Designing a nanobody against a Selenomonas ruminantium tetratricopeptide repeat-containing protein

Target sequence: MNDSKEVAAYFNRGVCYMQMKSYTNALNDFNVAITINPKFANGYLYYMRGNTYGILGDFDKAIVDHKKALEINPNFEEARRSLQADYENMKMRG

Starting nanobody, numbered sequentially along the chain: QVQLVESGGGSVQAGGSLRLSCAASGRTFSIFGMAWFRQAPGKERENVAVIDRVEDSTYYAESVKGRFTISRDNAKNTVYLQMNSLKPEDTAVYYCAANTVYQPGPRRPEDFSYWGQGTQVTVSS

Modelled complex:
Amino acid sequence: MNDSKEVAAYFNRGVCYMQMKSYTNALNDFNVAITINPKFANGYLYYMRGNTYGILGDFDKAIVDHKKALEINPNFEEARRSLQADYENMKMRG
Amino acid sequence: QVQLVESGGGSVQAGGSLRLSCAASGRTFSIFGMAWFRQAPGKERENVAVIDRVEDSTYYAESVKGRFTISRDNAKNTVYLQMNSLKPEDTAVYYCAANTVYQPGPRRPEDFSYWGQGTQVTVSS
């Protein structure tokens, strides 16, 4: 089986679930994709899972994932901004 | 839902330059790449250039290599097409497109989910 085609299918279905606001299903698909290839899509895989955790209010996990995205792609400005937002949201939770 | 708005089209003499802009709005988190296409009267829409946000790479149609440059500014939701050394055969409506289903190497119109309304570029000899 071609792992790059398989991971892309799970990633894209996860993104589709995000658009449908089906966040638990999105997480499940992103988790499978990470198991297959954690470096897939140059940081976008962790970026999307981090965004999903942030939407669900799990700012601890969002921070971990957005940092992972920046490890893979240090120039990933969207992940950097999301990481900053995660810290701000965590402070407001108190 | 993503909305794309092109600007910068117009009329120039052959050898001139134009810069097109495309601003994306809406649910832009799922935009993996943006592209410029063009369509001359009576012809099919053709790919001109692609910028891939995921791989941070660019593609150019052979007919425009060395003359056109696709770029993005620090705002991640806007792309540009700098068109230099324009020729009459570059006359077309130019469309901005975005793909929201990740795949490597998008080139065909069906690879892109969202489209702008187009901006006219006319190059006089």
């Amino acid at each position: 089986m071609n792992d790059s085609k398989e991971v892309a299918a799970y990633f894209n279905r996860g993104v589709c679930y995000m658009q449908m606001k089906s966040y638990t299903n999105a997480l499940n698909d992103f988790n499978v994709a990470i198991t297959i290839n954690p470096k897939f899509a140059n940081g976008y895989l962790y970026y999307m899972r981090g965004n999903t955790y942030g939407i669900l209010g799990d700012f601890d996990k969002a921070i971990v994932d957005h940092k992972k995205a920046l490890e893979i792609n240090p120039n990933f400005e969207e992940a950097r901004r999301s990481l900053q937002a995660d810290y701000e949201n965590m402070k407001m939770r108190g | 839902q993503v909305q794309l708005v092109e600007s910068g089209g117009g009329s120039v003499q052959a050898g001139g330059s134009l810069r097109l802009s495309c601003a994306a709005s809406g649910r832009t988190f799922s935009i993996f790449g943006m592209a410029w296409f063009r369509q001359a009267p009576g012809k099919e829409r053709e790919n001109v250039a692609v910028i891939d946000r995921v791989e941070d790479s660019t593609y150019y149609a052979e007919s425009v290599k060395g003359r056109f440059t696709i770029s993005r500014d620090n705002a991640k939701n806007t792309v540009y097409l700098q068109m230099n050394s324009l020729k009459p055969e570059d006359t077309a409506v130019y469309y901005c497109a975005a793909n929201t289903v990740y795949q490597p190497g998008p080139r065909r119109p069906e690879d892109f989910s969202y489209w702008g309304q187009g901006t006219q570029v006319t190059v006089s000899s």

Every structure and every change in binding described here is computed, and none has been measured.

Is a candidate with F32Y, in the nanobody's CDR1, worth synthesizing for tighter binding? No, it is predicted to bind worse. The mutation adds a hydroxyl to the ring, but neither design can be placed confidently on the target, so contacts offer no explanation.

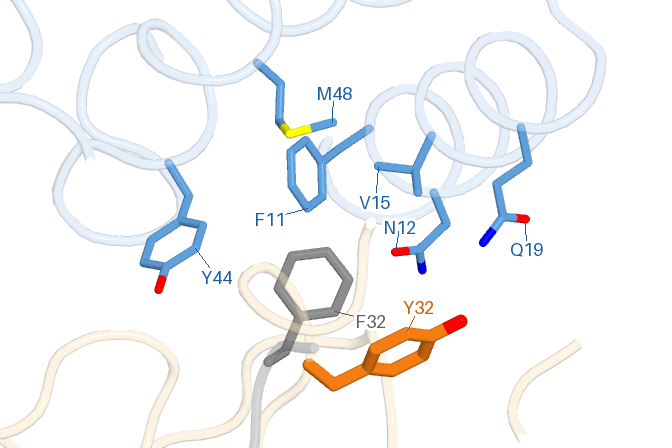
F32Y near target F11, V15, Y44 and M48, with the old side chain gray, the new one orange and target residues blue. Dashes in these pictures mark polar contacts in a single prediction; the description keeps to bonds found in a majority of the models.

Does Y102L in CDR3 help or hurt? It hurts, by prediction. A branched aliphatic group replaces the aromatic ring, and the binding position is uncertain with either.

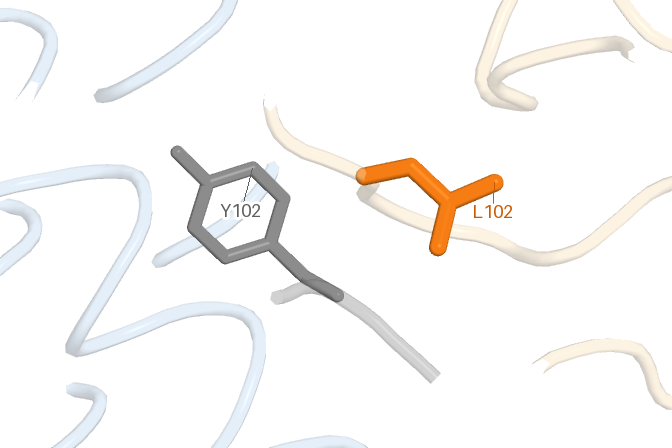
Y102L, with the old binder overlaid on the new pose and no target residue close enough to draw.

With R53K and V54R together in CDR2, does the nanobody bind more tightly or more loosely? More loosely, the prediction says. One mutation keeps a positive charge and the other adds one, but without a reliable pose we cannot apportion the blame.

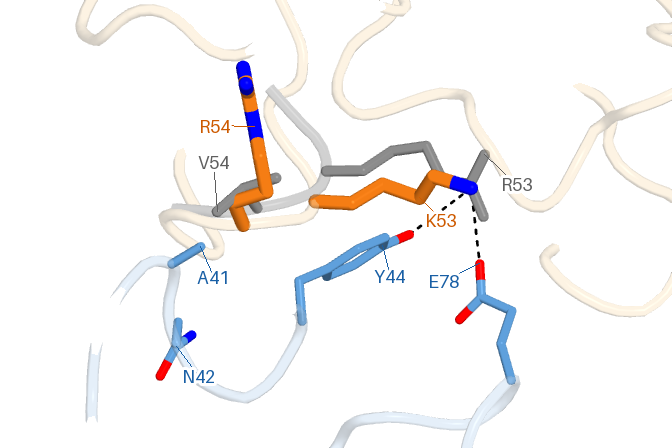
R53K and V54R near target A41, N42, Y44 and E78.

What is the predicted consequence of T100V in CDR3? Decline. A methyl replaces a hydroxyl, and again neither model is trustworthy enough to show why. The starting sequence remains our baseline.

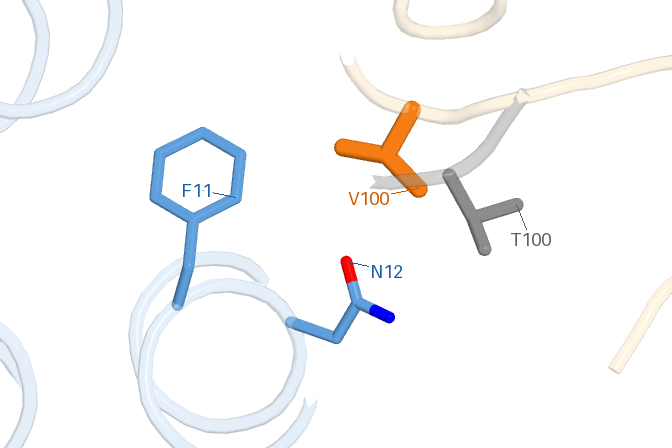
T100V near target F11 and N12, with the old binder overlaid on the new pose.

Would G33A in CDR1 be worth making? Yes, it is predicted to bind better. The nanobody now settles into a credible pose, although its A33 has no lasting contact with the target. Alanine allows fewer backbone shapes than glycine, so it may steady the loop. This candidate becomes the baseline.

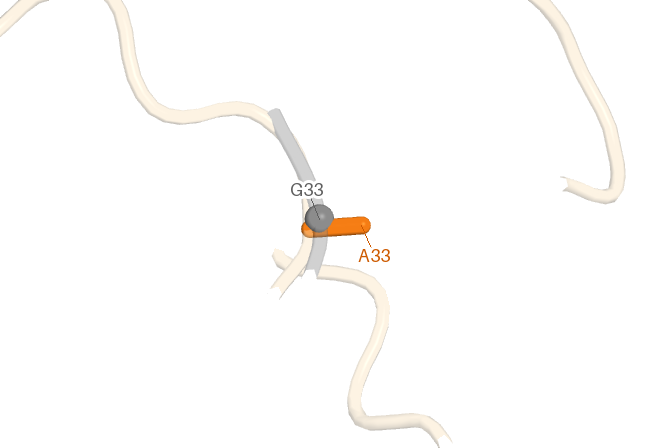
G33A, with no target residue close enough to draw.

Is F29S in CDR1 a help or a hindrance? A hindrance to predicted binding. The nanobody's F29 rests against target M18, Q19 and M48, and with serine the pose becomes uncertain. A small polar group presumably cannot cover those greasy methionines.

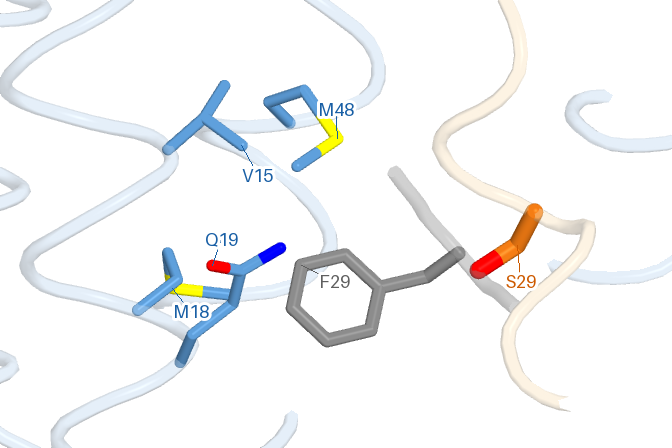
F29S near target V15, M18, Q19 and M48.

Does Y102Q tighten or loosen the baseline's grip? It loosens it greatly in the prediction. The nanobody's Y102 packs against target F11 and F40 while its backbone hydrogen-bonds to target N12. Glutamine leaves no dependable pose, probably because a flexible amide is a poor partner for aromatic rings.

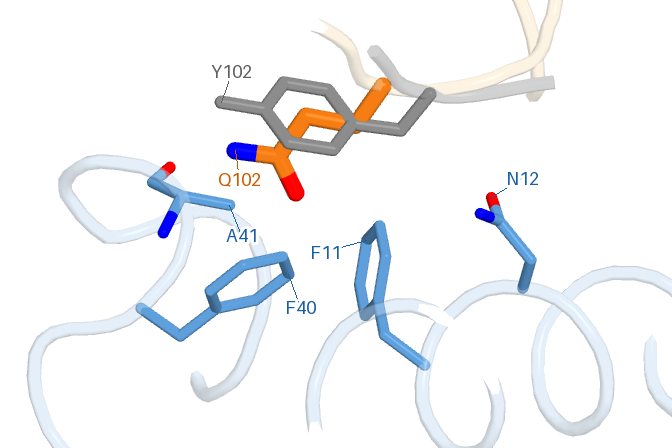
Y102Q overlaid on the earlier pose, near target F11, N12, F40 and A41.

What verdict describes the computed effect of F29L? Decline. Leucine is hydrophobic too, yet the pose that holds the phenylalanine against target M18, Q19 and M48 becomes doubtful. The ring's size and flat face seem to matter.

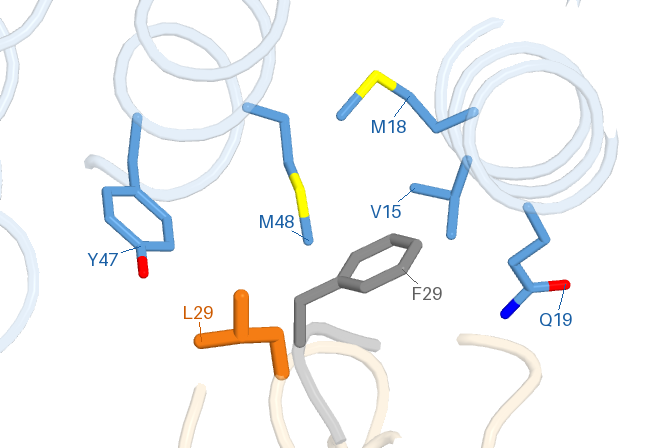
F29L near target V15, M18, Q19, Y47 and M48.

Should we synthesize R53F in CDR2? Yes, it is predicted to bind far better. The nanobody's R53 forms a salt bridge with target E78, whereas F53 only grazes target Y44, and the nanobody's F29 also loses its packing on target Q19. These contacts do not explain the gain, though they suggest that this salt bridge is dispensable. R53F joins G33A in the baseline.

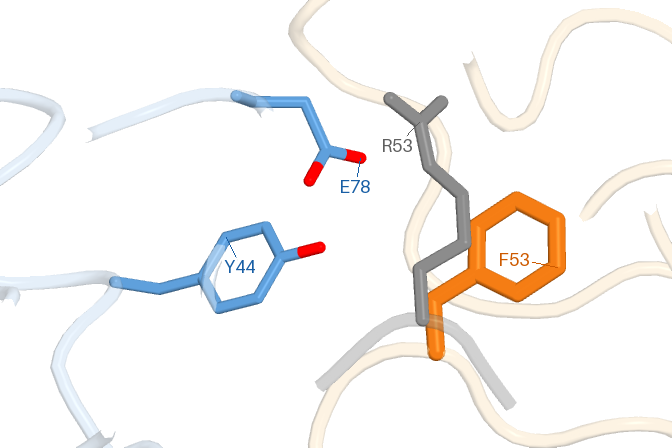
R53F near target Y44 and E78.

Do S30D in CDR1 and Y102L together help or hurt? They are predicted to hurt. The nanobody's D30 keeps serine's hydrogen bond to target Q19 and adds packing on target V15, while its R27 gains a hydrogen bond to the backbone of target M18. Leucine keeps tyrosine's contacts with target F11, F40 and N12 but loses A41. That shorter reach may be the cost, consistent with Y102L earlier, but the two mutations are not separated here.

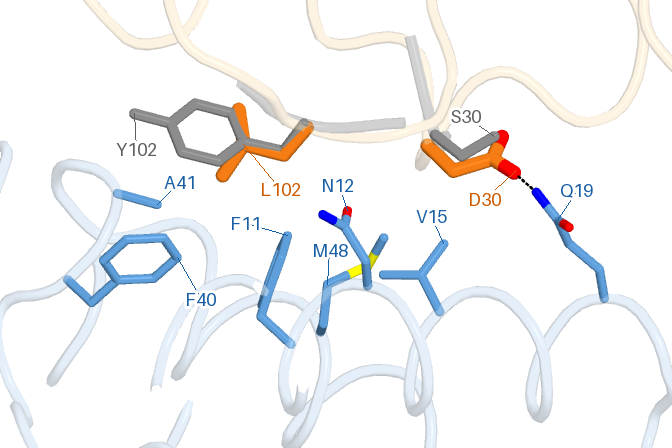
S30D and Y102L near target F11, N12, V15, Q19, F40 and A41.

On this baseline, does T100V bind more tightly or more loosely? Neither; predicted binding is about the same. Threonine has no steady contact, and valine merely brushes target V15, apparently too lightly to matter. The earlier penalty does not recur, so a mutation's effect can depend on its background. We keep threonine.

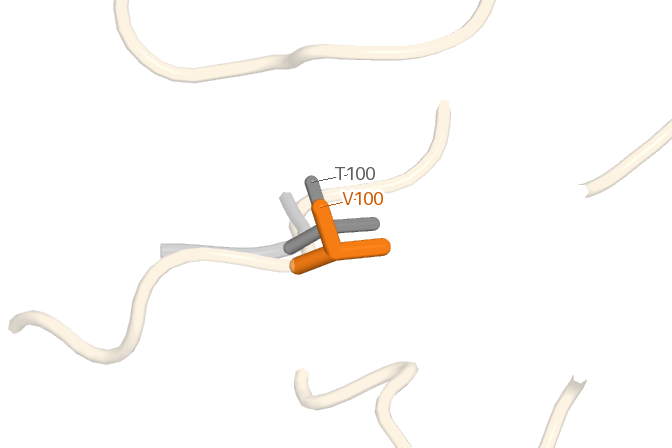
T100V, with no target residue close enough to draw.

What change is expected from N99S in CDR3? None. Neither polar side chain holds on to the target. The nanobody's R27 picks up a hydrogen bond to the backbone of target M18, without evident benefit, and the baseline stands.

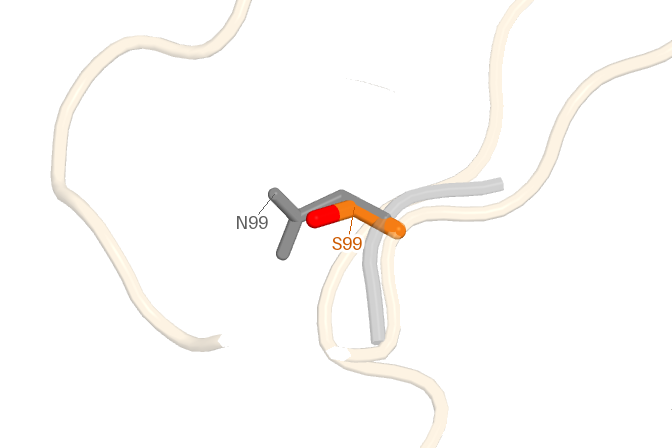
N99S, with no target residue close enough to draw.

Does V54W deserve to be made? No, it is expected to bind far worse. The nanobody's V54 sits against target A41 and Y44, with a backbone hydrogen bond to target N42. With tryptophan no convincing pose remains, plausibly because its double ring is too bulky for so close a fit.

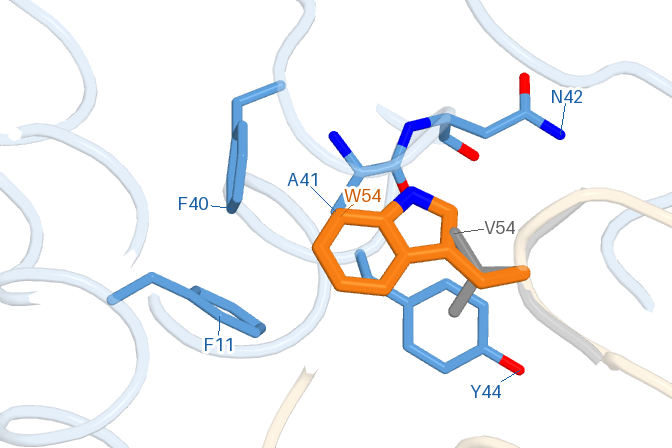
V54W overlaid on the earlier pose, near target F11, F40, A41, N42 and Y44.

Now that R53F is in place, does F29L help or hurt? It still hurts predicted binding. Phenylalanine covers target M18 and M48, but leucine reaches only M18. The nanobody also loses the hydrogen bond from its S30 to target Q19 and the packing of its F32 on target M48, suggesting that the ring helps seat its CDR1 neighbors.

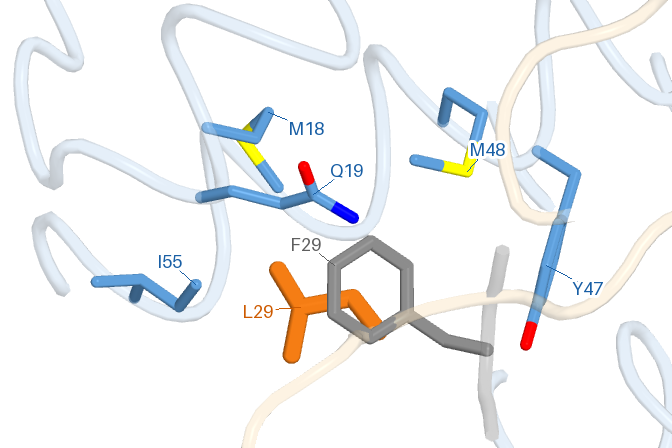
F29L near target M18, Q19, Y47, M48 and I55.

Is binding tighter or looser with F29R? Looser, as modelled. Arginine trades firm packing on target M18 and M48 for glancing contact with target Y47, M48, N51 and S82, and the nanobody's F32 comes away from target V15. Length seems no substitute for a ring, and a charged tip is ill suited to methionines.

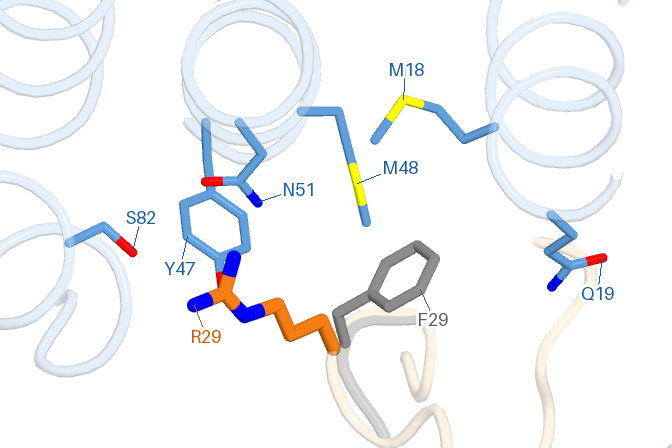
F29R near target M18, Y47, M48, N51 and S82.

What verdict sums up the prediction for D56G in CDR2 combined with G105D in CDR3? Improvement. Neither position has a steady target contact before or after, but the nanobody's framework residue N74 now packs against target E77. Changed loop flexibility or the relocated negative charge might adjust the fit, and neither mutation can take the credit alone. Both enter the baseline.

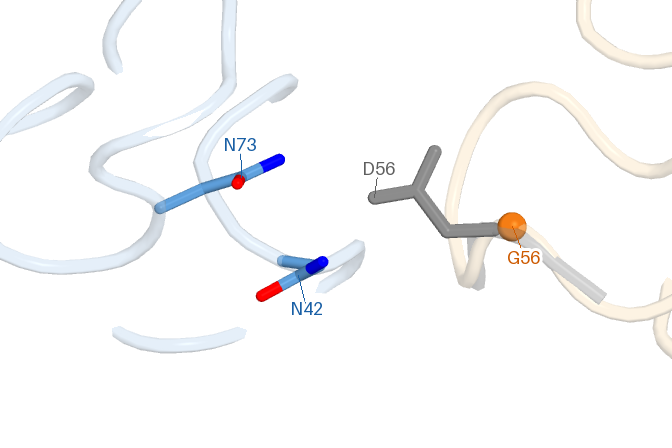
D56G near target N42 and N73.

Is the CDR3 pair N99S and Q103L worth synthesizing? No, it is expected to bind worse. Neither position engages the target steadily in either design, so contacts leave this unexplained. N99S was neutral on the previous baseline, which casts suspicion on the added leucine, but Q103L is not tested alone.

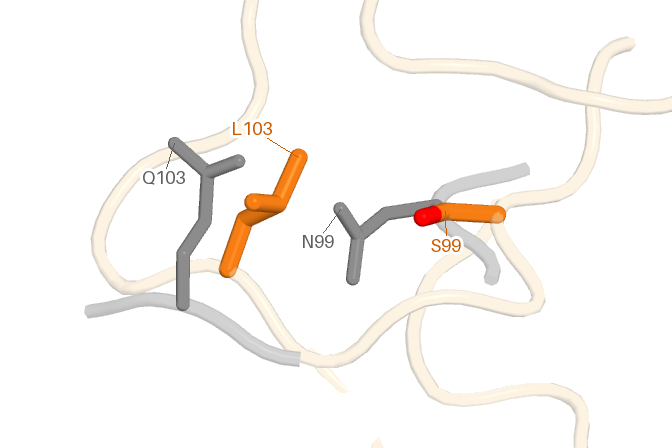
N99S and Q103L, with no target residue close enough to draw.

Does V54T help or hurt? It hurts predicted binding badly. Threonine keeps valine's backbone hydrogen bond to target N42 and its packing on target Y44, but loses target A41. The side chains are nearly the same shape, so the likely trouble is a hydroxyl where the target prefers a methyl.

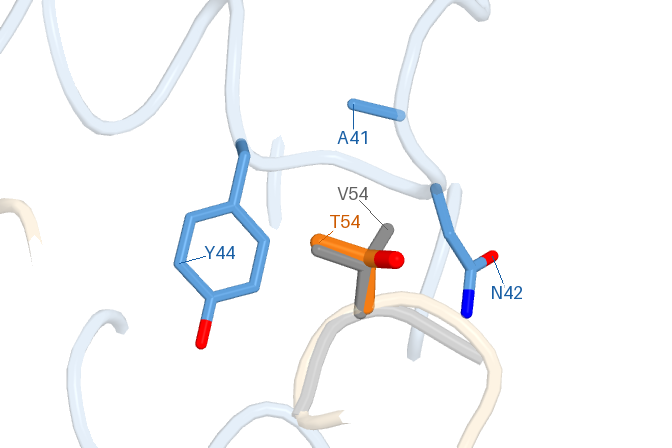
V54T near target A41, N42 and Y44.

The best design overall carries G33A, R53F, D56G and G105D. It is predicted to bind far better than the start, with moderate confidence in the modelled interface.

Final sequence: QVQLVESGGGSVQAGGSLRLSCAASGRTFSIFAMAWFRQAPGKERENVAVIDFVEGSTYYAESVKGRFTISRDNAKNTVYLQMNSLKPEDTAVYYCAANTVYQPDPRRPEDFSYWGQGTQVTVSS

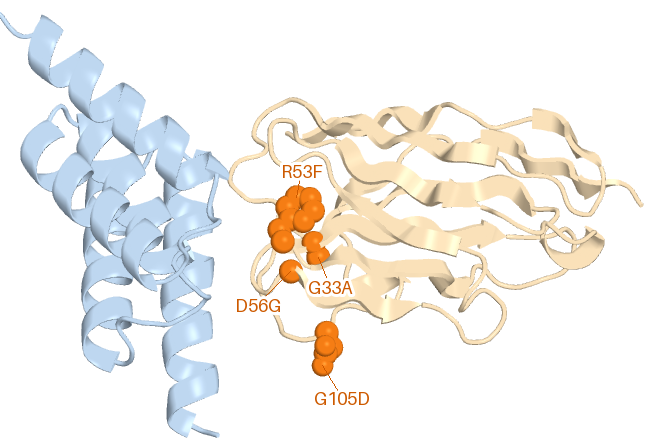
The final complex, with the target pale blue, the nanobody pale orange and side chains that differ from the start as orange spheres.

So what does this target want from a binder? The predictions favor close hydrophobic packing. In the final model, the nanobody's F29 covers target M18, Q19 and M48, and its F32 lies against target F11, V15, Y44 and M48. Its Y102 packs on target F11, F40 and A41, with a backbone hydrogen bond to target N12. Aromatic rings are favored at all three positions, though the evidence at 32 is only a loss with tyrosine in an uncertain pose. The nanobody's position 54 calls for a compact nonpolar side chain, valine, against target A41 and Y44, with its backbone bonded to target N42.

Around this core, the nanobody's S30 and R27 hydrogen-bond to target Q19, the latter to its backbone, although R27 also lies near the like charge of target K21. The nanobody's R72 forms a salt bridge with target E78, and its E55, N74 and V101 touch target N42, E77 and N12 respectively. None of these is mutated alone, so their worth is unknown.

The predictions argue against serine, leucine or arginine at nanobody position 29, leucine or glutamine at 102, and added bulk or polarity at 54. They favor keeping that core intact, along with A33, F53 and the G56 and D105 pair, which improve computed binding while making little or no contact themselves.